# Mutating a nanobody against a DUF1905 protein

The target was a small DUF1905 domain-containing protein from Bacteroidota, possibly one domain of a longer chain. The nanobody's site lay mostly on β-strands and adjoining loops, a surface rich in tryptophan.

Target sequence: MYEFSAKVWQHTTPGGWYFVTLPQDMSKEIKLYFGKQEEGWGRMKVTALIDNYKWSSAIWFDSKSETYVLPVKAEVRKKFNIDANSEINIKLWV

Starting nanobody: QVQLQESGGGLVQAGGSLRLSCTYSGQISSNPFVGWFRQAPGKERETVATIEYFDGETQYADAVKGRFTISRDNAKDTVYLEMNSLKPEDTAVYYCASFRISRSGLIDVNWGQGTQVTVSS

Folding the sequences together gives this model.
Amino acid sequence: MYEFSAKVWQHTTPGGWYFVTLPQDMSKEIKLYFGKQEEGWGRMKVTALIDNYKWSSAIWFDSKSETYVLPVKAEVRKKFNIDANSEINIKLWV
Amino acid sequence: QVQLQESGGGLVQAGGSLRLSCTYSGQISSNPFVGWFRQAPGKERETVATIEYFDGETQYADAVKGRFTISRDNAKDTVYLEMNSLKPEDTAVYYCASFRISRSGLIDVNWGQGTQVTVSS
Repeated sequence: MYEFSAKVWQHTTPGGWYFVTLPQDMSKEIKLYFGKQEEGWGRMKVTALIDNYKWSSAIWFDSKSETYVLPVKAEVRKKFNIDANSEINIKLWV
Repeated sequence: QVQLQESGGGLVQAGGSLRLSCTYSGQISSNPFVGWFRQAPGKERETVATIEYFDGETQYADAVKGRFTISRDNAKDTVYLEMNSLKPEDTAVYYCASFRISRSGLIDVNWGQGTQVTVSS
């Protein structure tokens, strides 16, 4: 189980997609111990939790920054009134 | 190397419909997004629609909302673009691409060769 706080960022493509970036040290550890669990399209399945709300999701490794990114889907953003630059605390299980 | 192949383009009258297909061959990389892009003569390539692998969430350009639908069939490694109520301004070469998203933009982009869609008035 991993826990971190991160600032939400939005990509500027039409419609925009929302993400958080996992800390680099945590990302490298996840890659080292769980990297073989990556599935097709290079995704790694995770369970995410904010407060008492769990959802199934995935993370992807960005080799340039050596960090994983986690999408923050619309359902979650609506529930917690999350927007770009919101700081959120997340628990992850690989 | 990942190869993307578009099909389904052609000539259609305004108000008509087409369905484009994008089929993958080779190893699909760690690219969690697939999208359709288009380029009309003398214009820059623009995003039309994108779909995210895990949740199937979609995004659309304002110009195509309500008329175009992106969908996928993971069993066939194929992404579709259903285009309805076509207008002459939709005339373009349509490209399929797979990609990841980083803070600095789209990365690891794999482009198809494109398929021509021509909408006559």

All structures here were predicted by computer, and every outcome came from scoring the modelled interface, not from experiment. Residues are numbered sequentially along each chain, not by an antibody scheme.

In the starting model, target Trp17 was surrounded by side chains from all three CDRs. CDR1 also reached target Trp41 and Trp60, while CDR3 lay against Trp9 and His11. Each mutant was compared with its parent, the best design up to that point.

## S30A and L106V

Binder Ser30 in CDR1 rested against target Trp41, and Leu106 in CDR3 against target His11. Trimming both left predicted binding about the same, and the parent was kept. Ala30 and Val106 only grazed the target, and binder Phe54 lost its packing against target Ser56 and Ser57, suggesting that these contacts were not decisive.

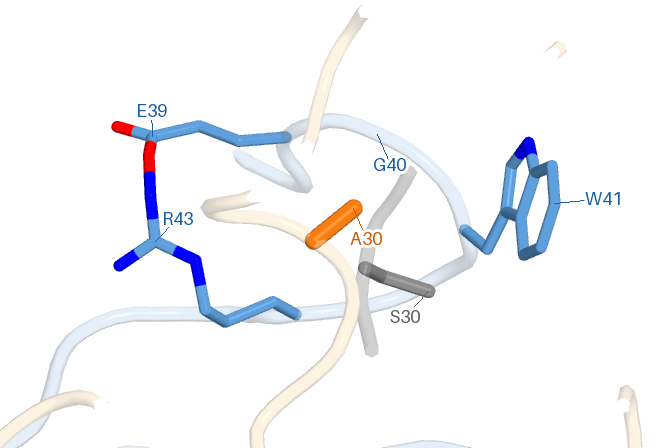
S30A near target Glu39, Gly40, Trp41 and Arg43, with the parent laid onto the mutant's pose, the old side chain gray, the new one orange and target residues blue. Dashes in these pictures mark polar contacts in a single prediction; the text follows the consensus of the predictions, so the two can differ.

## Y53F

Binder Tyr53 in CDR2 had no consistent partner on the target. Without its hydroxyl the design scored much like the parent, which stayed. Phe53 just brushed target Arg43, so the hydroxyl seemed dispensable.

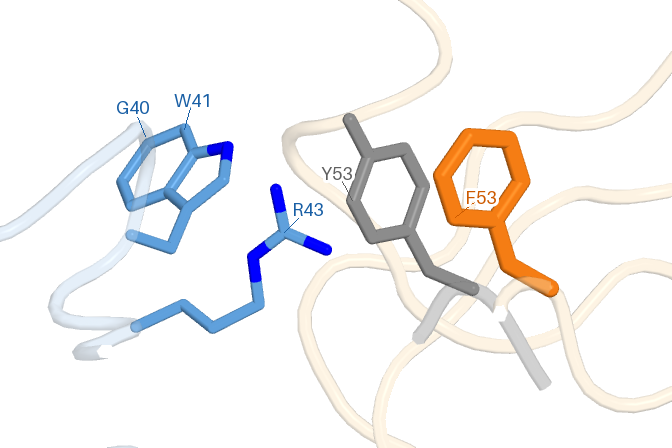
Y53F beside target Gly40, Trp41 and Arg43.

## S29D and F54K

Binder Ser29 in CDR1 skimmed target Trp41, while Phe54 in CDR2 lay on the target strand at Ser56 and Ser57. With charges at both positions, the mutant was predicted to bind worse and was dropped. The model could not place it with confidence. Burying a lysine against an uncharged patch may have been costly, but Asp29 could also have contributed.

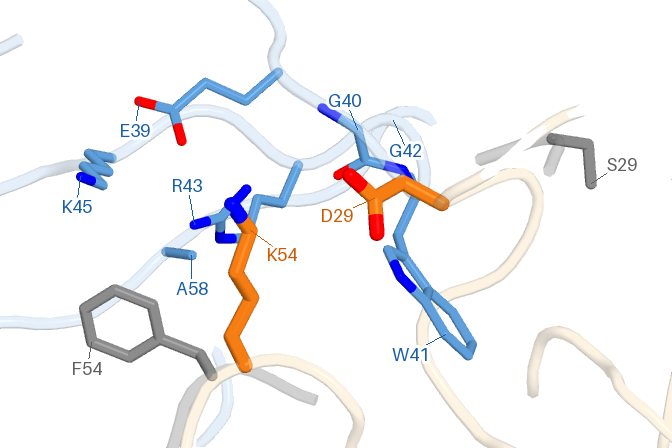
F54K and S29D, with the mutant laid onto the parent's pose, near target residues including Trp41, Arg43, Lys45 and Ala58.

## Q59F and R100T

Binder Gln59 in CDR2 sat against target Gly15 and Trp17, and Arg100 in CDR3 hydrogen-bonded to the backbone of target Phe61. The pair was predicted to impair binding and was not kept. No reliable pose emerged. Threonine was probably too short to make the arginine's bond, though the rigid Phe59 ring might equally have fitted poorly.

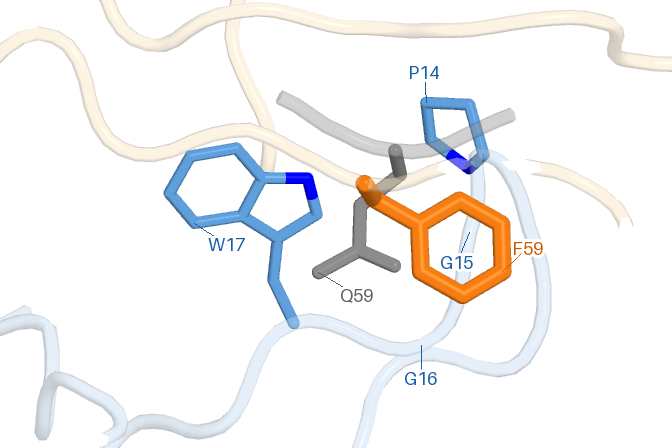
Q59F beside target Pro14, Gly15, Gly16 and Trp17.

## Y53I

This mutation replaced the binder's unengaged Tyr53 with a branched aliphatic residue. By the score it was neither superior nor inferior, so the parent stood. Ile53 found no regular partner either. Binder Phe54 again came away from target Ser56 and Ser57 at no evident cost, a hint that this packing was worth little.

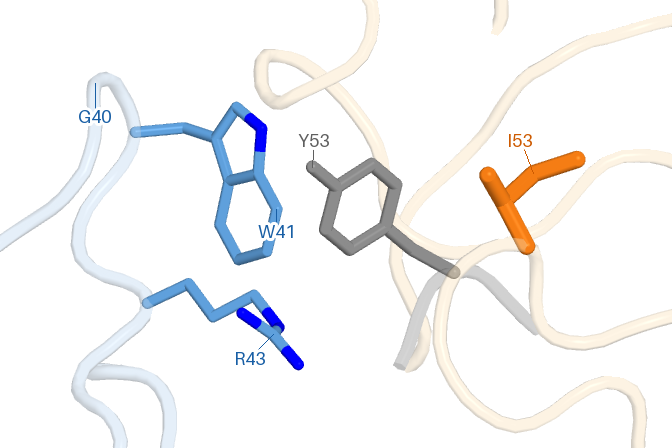
Y53I with target Gly40, Trp41 and Arg43.

## Y53E

Here the same free tyrosine became an acid. The modelled interface held level, and the mutation was left behind. Glu53 made no lasting contact, not even a salt bridge to nearby target Arg43, so its charge presumably stayed in solvent.

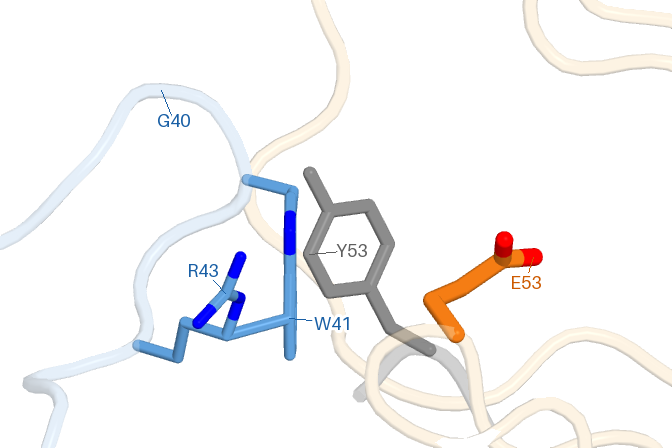
Y53E near target Gly40, Trp41 and Arg43.

## E57G and I107W

Binder Glu57 in CDR2 lay against target Trp17 and Lys73 and hydrogen-bonded to the backbone of Ala74. In CDR3, Ile107 scarcely reached target Asp62. The double mutant was less likely to bind, by the model, and was discarded. Its placement was uncertain. Glycine removed a well-connected side chain and tryptophan added considerable bulk, so either could have been responsible.

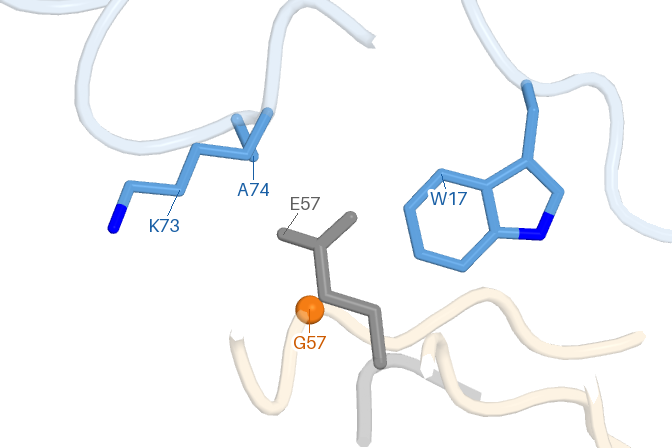
E57G with target Trp17, Lys73 and Ala74.

## E52L

Binder Glu52 in CDR2 pressed against target Trp17. The leucine mutant was predicted to bind better and became the parent. Leu52 touched the same tryptophan, so the gain probably came from the nature of the contact. A carboxylate pays to shed water beside an indole ring, whereas leucine, of similar size, is readily buried there.

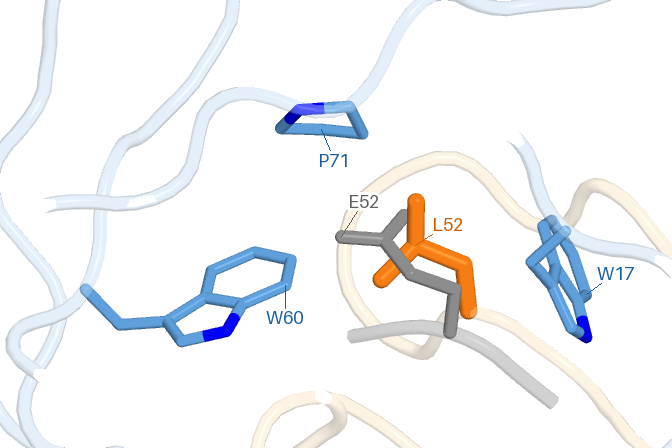
E52L among target Trp17, Trp60 and Pro71.

## Y53S and F99I

In the new parent, binder Tyr53 leaned on target Trp41, and Phe99 in CDR3 on target Pro14. Replacing both rings gave a design far inferior by the score, and it was rejected. The model found no convincing way to dock it. The earlier tolerance at position 53 cast suspicion on Phe99, which may also have braced CDR3, but F99I was not tested alone.

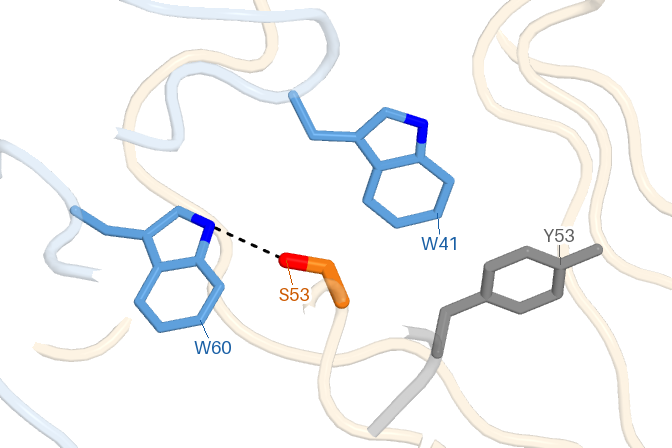
Y53S beside target Trp41 and Trp60.

## I28S

Binder Ile28 in CDR1 made no persistent contact with the target. Serine made no appreciable difference to predicted binding and was not adopted. It too stayed clear of the target, as expected of a peripheral position.

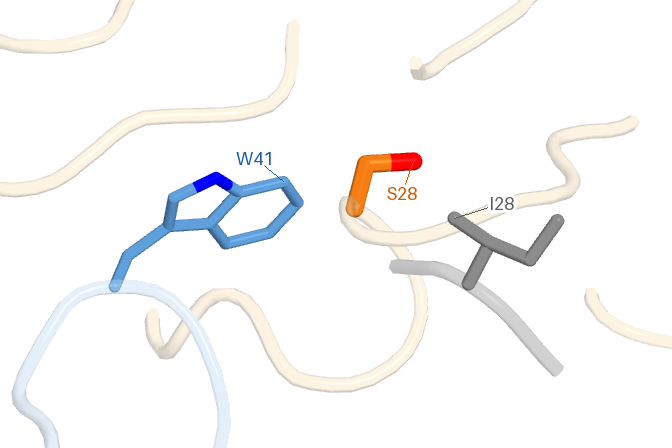
I28S near target Trp41, with the parent laid onto the mutant's pose.

## L52W

Binder Leu52, which lay against target Trp17, was enlarged to tryptophan. The modelled interface deteriorated, so leucine stayed. Trp52 touched more of the target, adding Trp60 and Pro71. However, binder Thr50 lost its packing against target Trp17, and binder Glu57 its hydrogen bond to target Ala74. The larger ring seemed to win its contacts by displacing its neighbours.

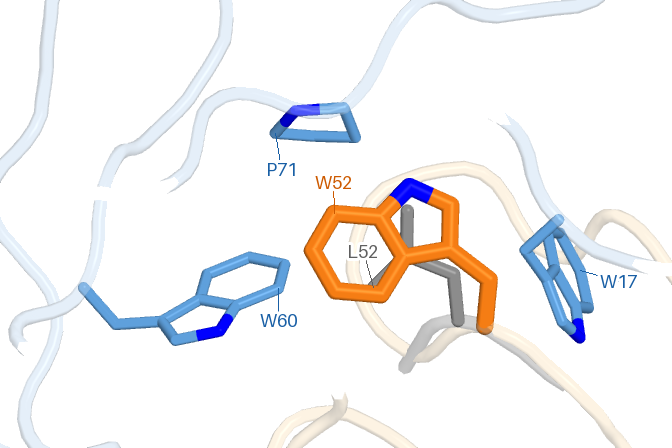
L52W among target Trp17, Trp60 and Pro71.

## S30R and S104G

Binder Ser30 now had a backbone-to-backbone hydrogen bond with target Gly42 as well as its Trp41 contact, while Ser104 in CDR3 grazed target Lys64. The mutant was about as likely to bind, by the model, and the parent remained. Arg30 only brushed target Trp41 and Gly42, and Gly104 had no stable contact. Neither serine appeared essential.

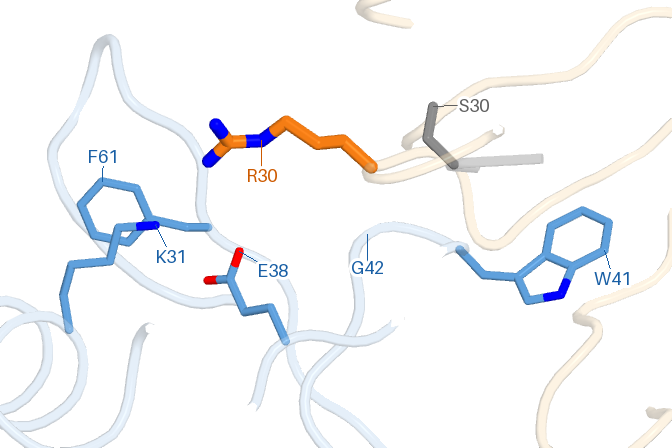
S30R with target Lys31, Glu38, Trp41, Gly42 and Phe61.

## I51M and Y53D

In CDR2, Ile51 made glancing contact with target Trp17, and Tyr53 rested on target Trp41. Predicted binding was essentially unchanged, and neither mutation was retained. Met51 stayed marginal, and Asp53 let go of the target. The tyrosine's packing therefore looked expendable, which strengthened the suspicion about F99I.

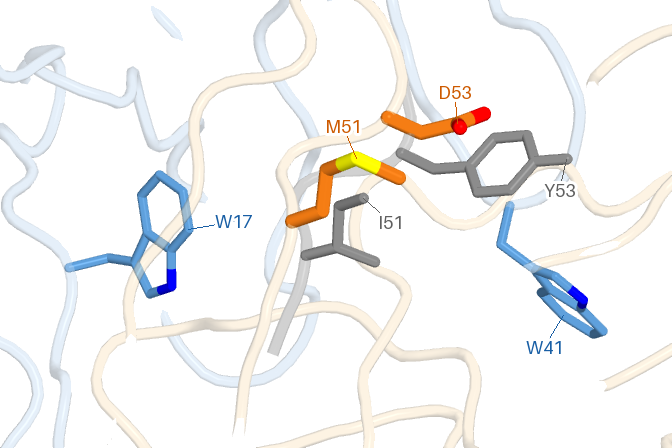
I51M and Y53D with target Trp17 and Trp41.

## F54M and D55Y

Binder Phe54 lay against target Ser57, and its CDR2 neighbour Asp55 only just reached target Lys73. Together the mutations were predicted to improve binding, and this mutant became the parent.

Met54 settled against target Ala58, Trp60 and Pro71. Binder Tyr55 packed against target Trp55, Ser57, Pro71 and Lys73, hydrogen-bonding to the first two and to the Pro71 backbone. Elsewhere, binder Gln59 lost contact with target Gly15. Flexible methionine plausibly suited the nonpolar patch, while tyrosine offered both a ring and a hydroxyl to the mixed surface beside it. Their shares could not be separated.

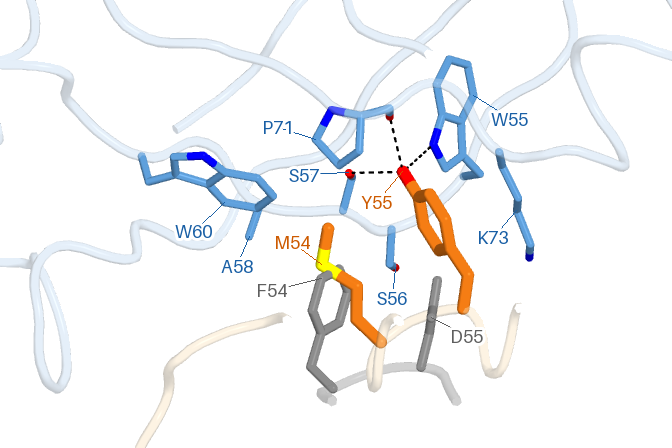
F54M and D55Y with target residues including Trp55, Ser57, Ala58, Trp60, Pro71 and Lys73.

## Y53W

In this parent, binder Tyr53 was once more without a steady partner. Tryptophan scored on a par with it and was not taken forward. Even this larger ring did not engage the target. Binder Gln59 regained target Gly15 while binder Thr50 lost target Pro14, apparently minor adjustments.

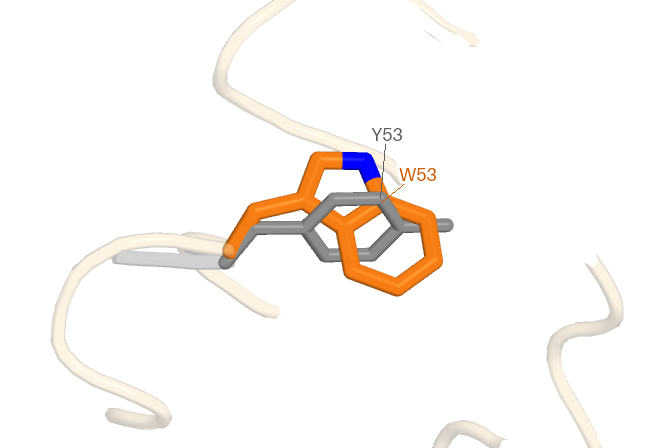
Y53W, with no target residue close enough to be drawn.

## T50G and R103E

Binder Thr50 in CDR2 touched target Pro14 and hydrogen-bonded to Trp17, while Arg103 in CDR3 lay on target Trp9. The modelled interface improved, and both mutations were kept.

Glu103 preserved the Trp9 contact and added a hydrogen bond to target Thr21. Gly50 hardly touched target Trp17, but binder Glu57 traded its packing against that residue for a hydrogen bond from its own backbone. The binder's Ser30 backbone also bonded to target Arg43, and Ile101 recovered its starting contact with target Trp9. The new Thr21 bond may have helped, or removing the threonine may have let the loops reseat, since neither mutation was tried alone.

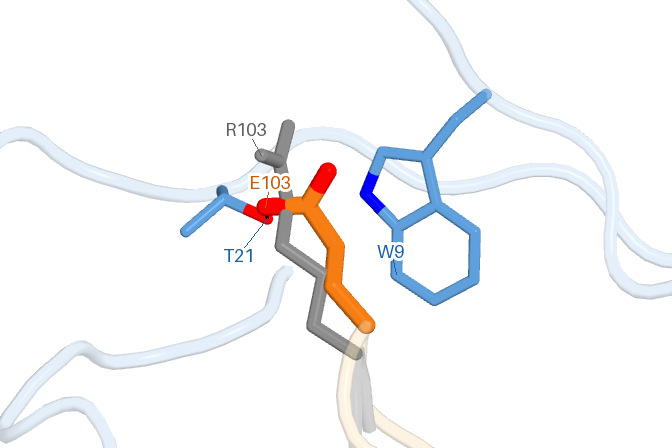
R103E beside target Trp9 and Thr21.

## The design with T50G, E52L, F54M, D55Y and R103E

The best design overall carried these five mutations and was predicted to bind far better than the starting nanobody, with a confidently modelled interface.

Final nanobody: QVQLQESGGGLVQAGGSLRLSCTYSGQISSNPFVGWFRQAPGKERETVAGILYMYGETQYADAVKGRFTISRDNAKDTVYLEMNSLKPEDTAVYYCASFRISESGLIDVNWGQGTQVTVSS

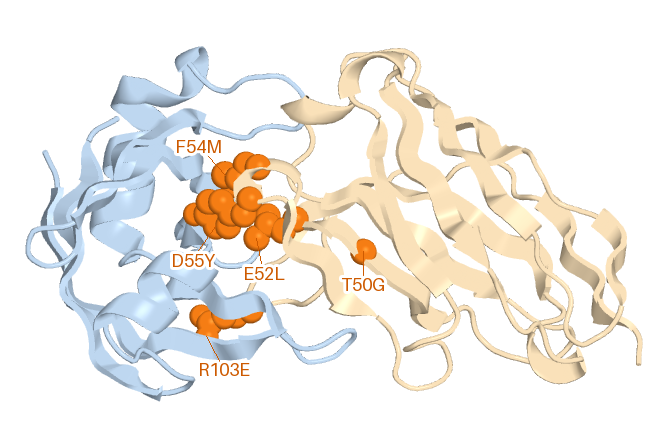
The whole final complex, with the target pale blue, the binder pale orange and the side chains that differ from the start as orange spheres.

The predictions favored a binder that covered the target's exposed aromatics with well-fitted nonpolar side chains. Binder Phe33 and Ile101 did this around target Trp17 and Phe19 in both the starting and final models, although neither was varied. At binder position 52, also against Trp17, medium-sized leucine was preferred to both an acid and a bulky ring. Methionine at 54 with tyrosine at 55 extended the cover around target Pro71.

Around this core, the model favored glycine at binder position 50 paired with a hydrogen-bonding glutamate at 103. Binder Glu57 and Arg100, both bonded to target backbone, looked worth preserving, as did Gln59 and Phe99, although each was changed only in a double mutant. Binder positions 28, 30 and especially 53 tolerated change without predicted gain. The predictions argued against charge or excess bulk at 52, the charged pair at 29 and 54, and stripping away side chains that reached the target's backbone.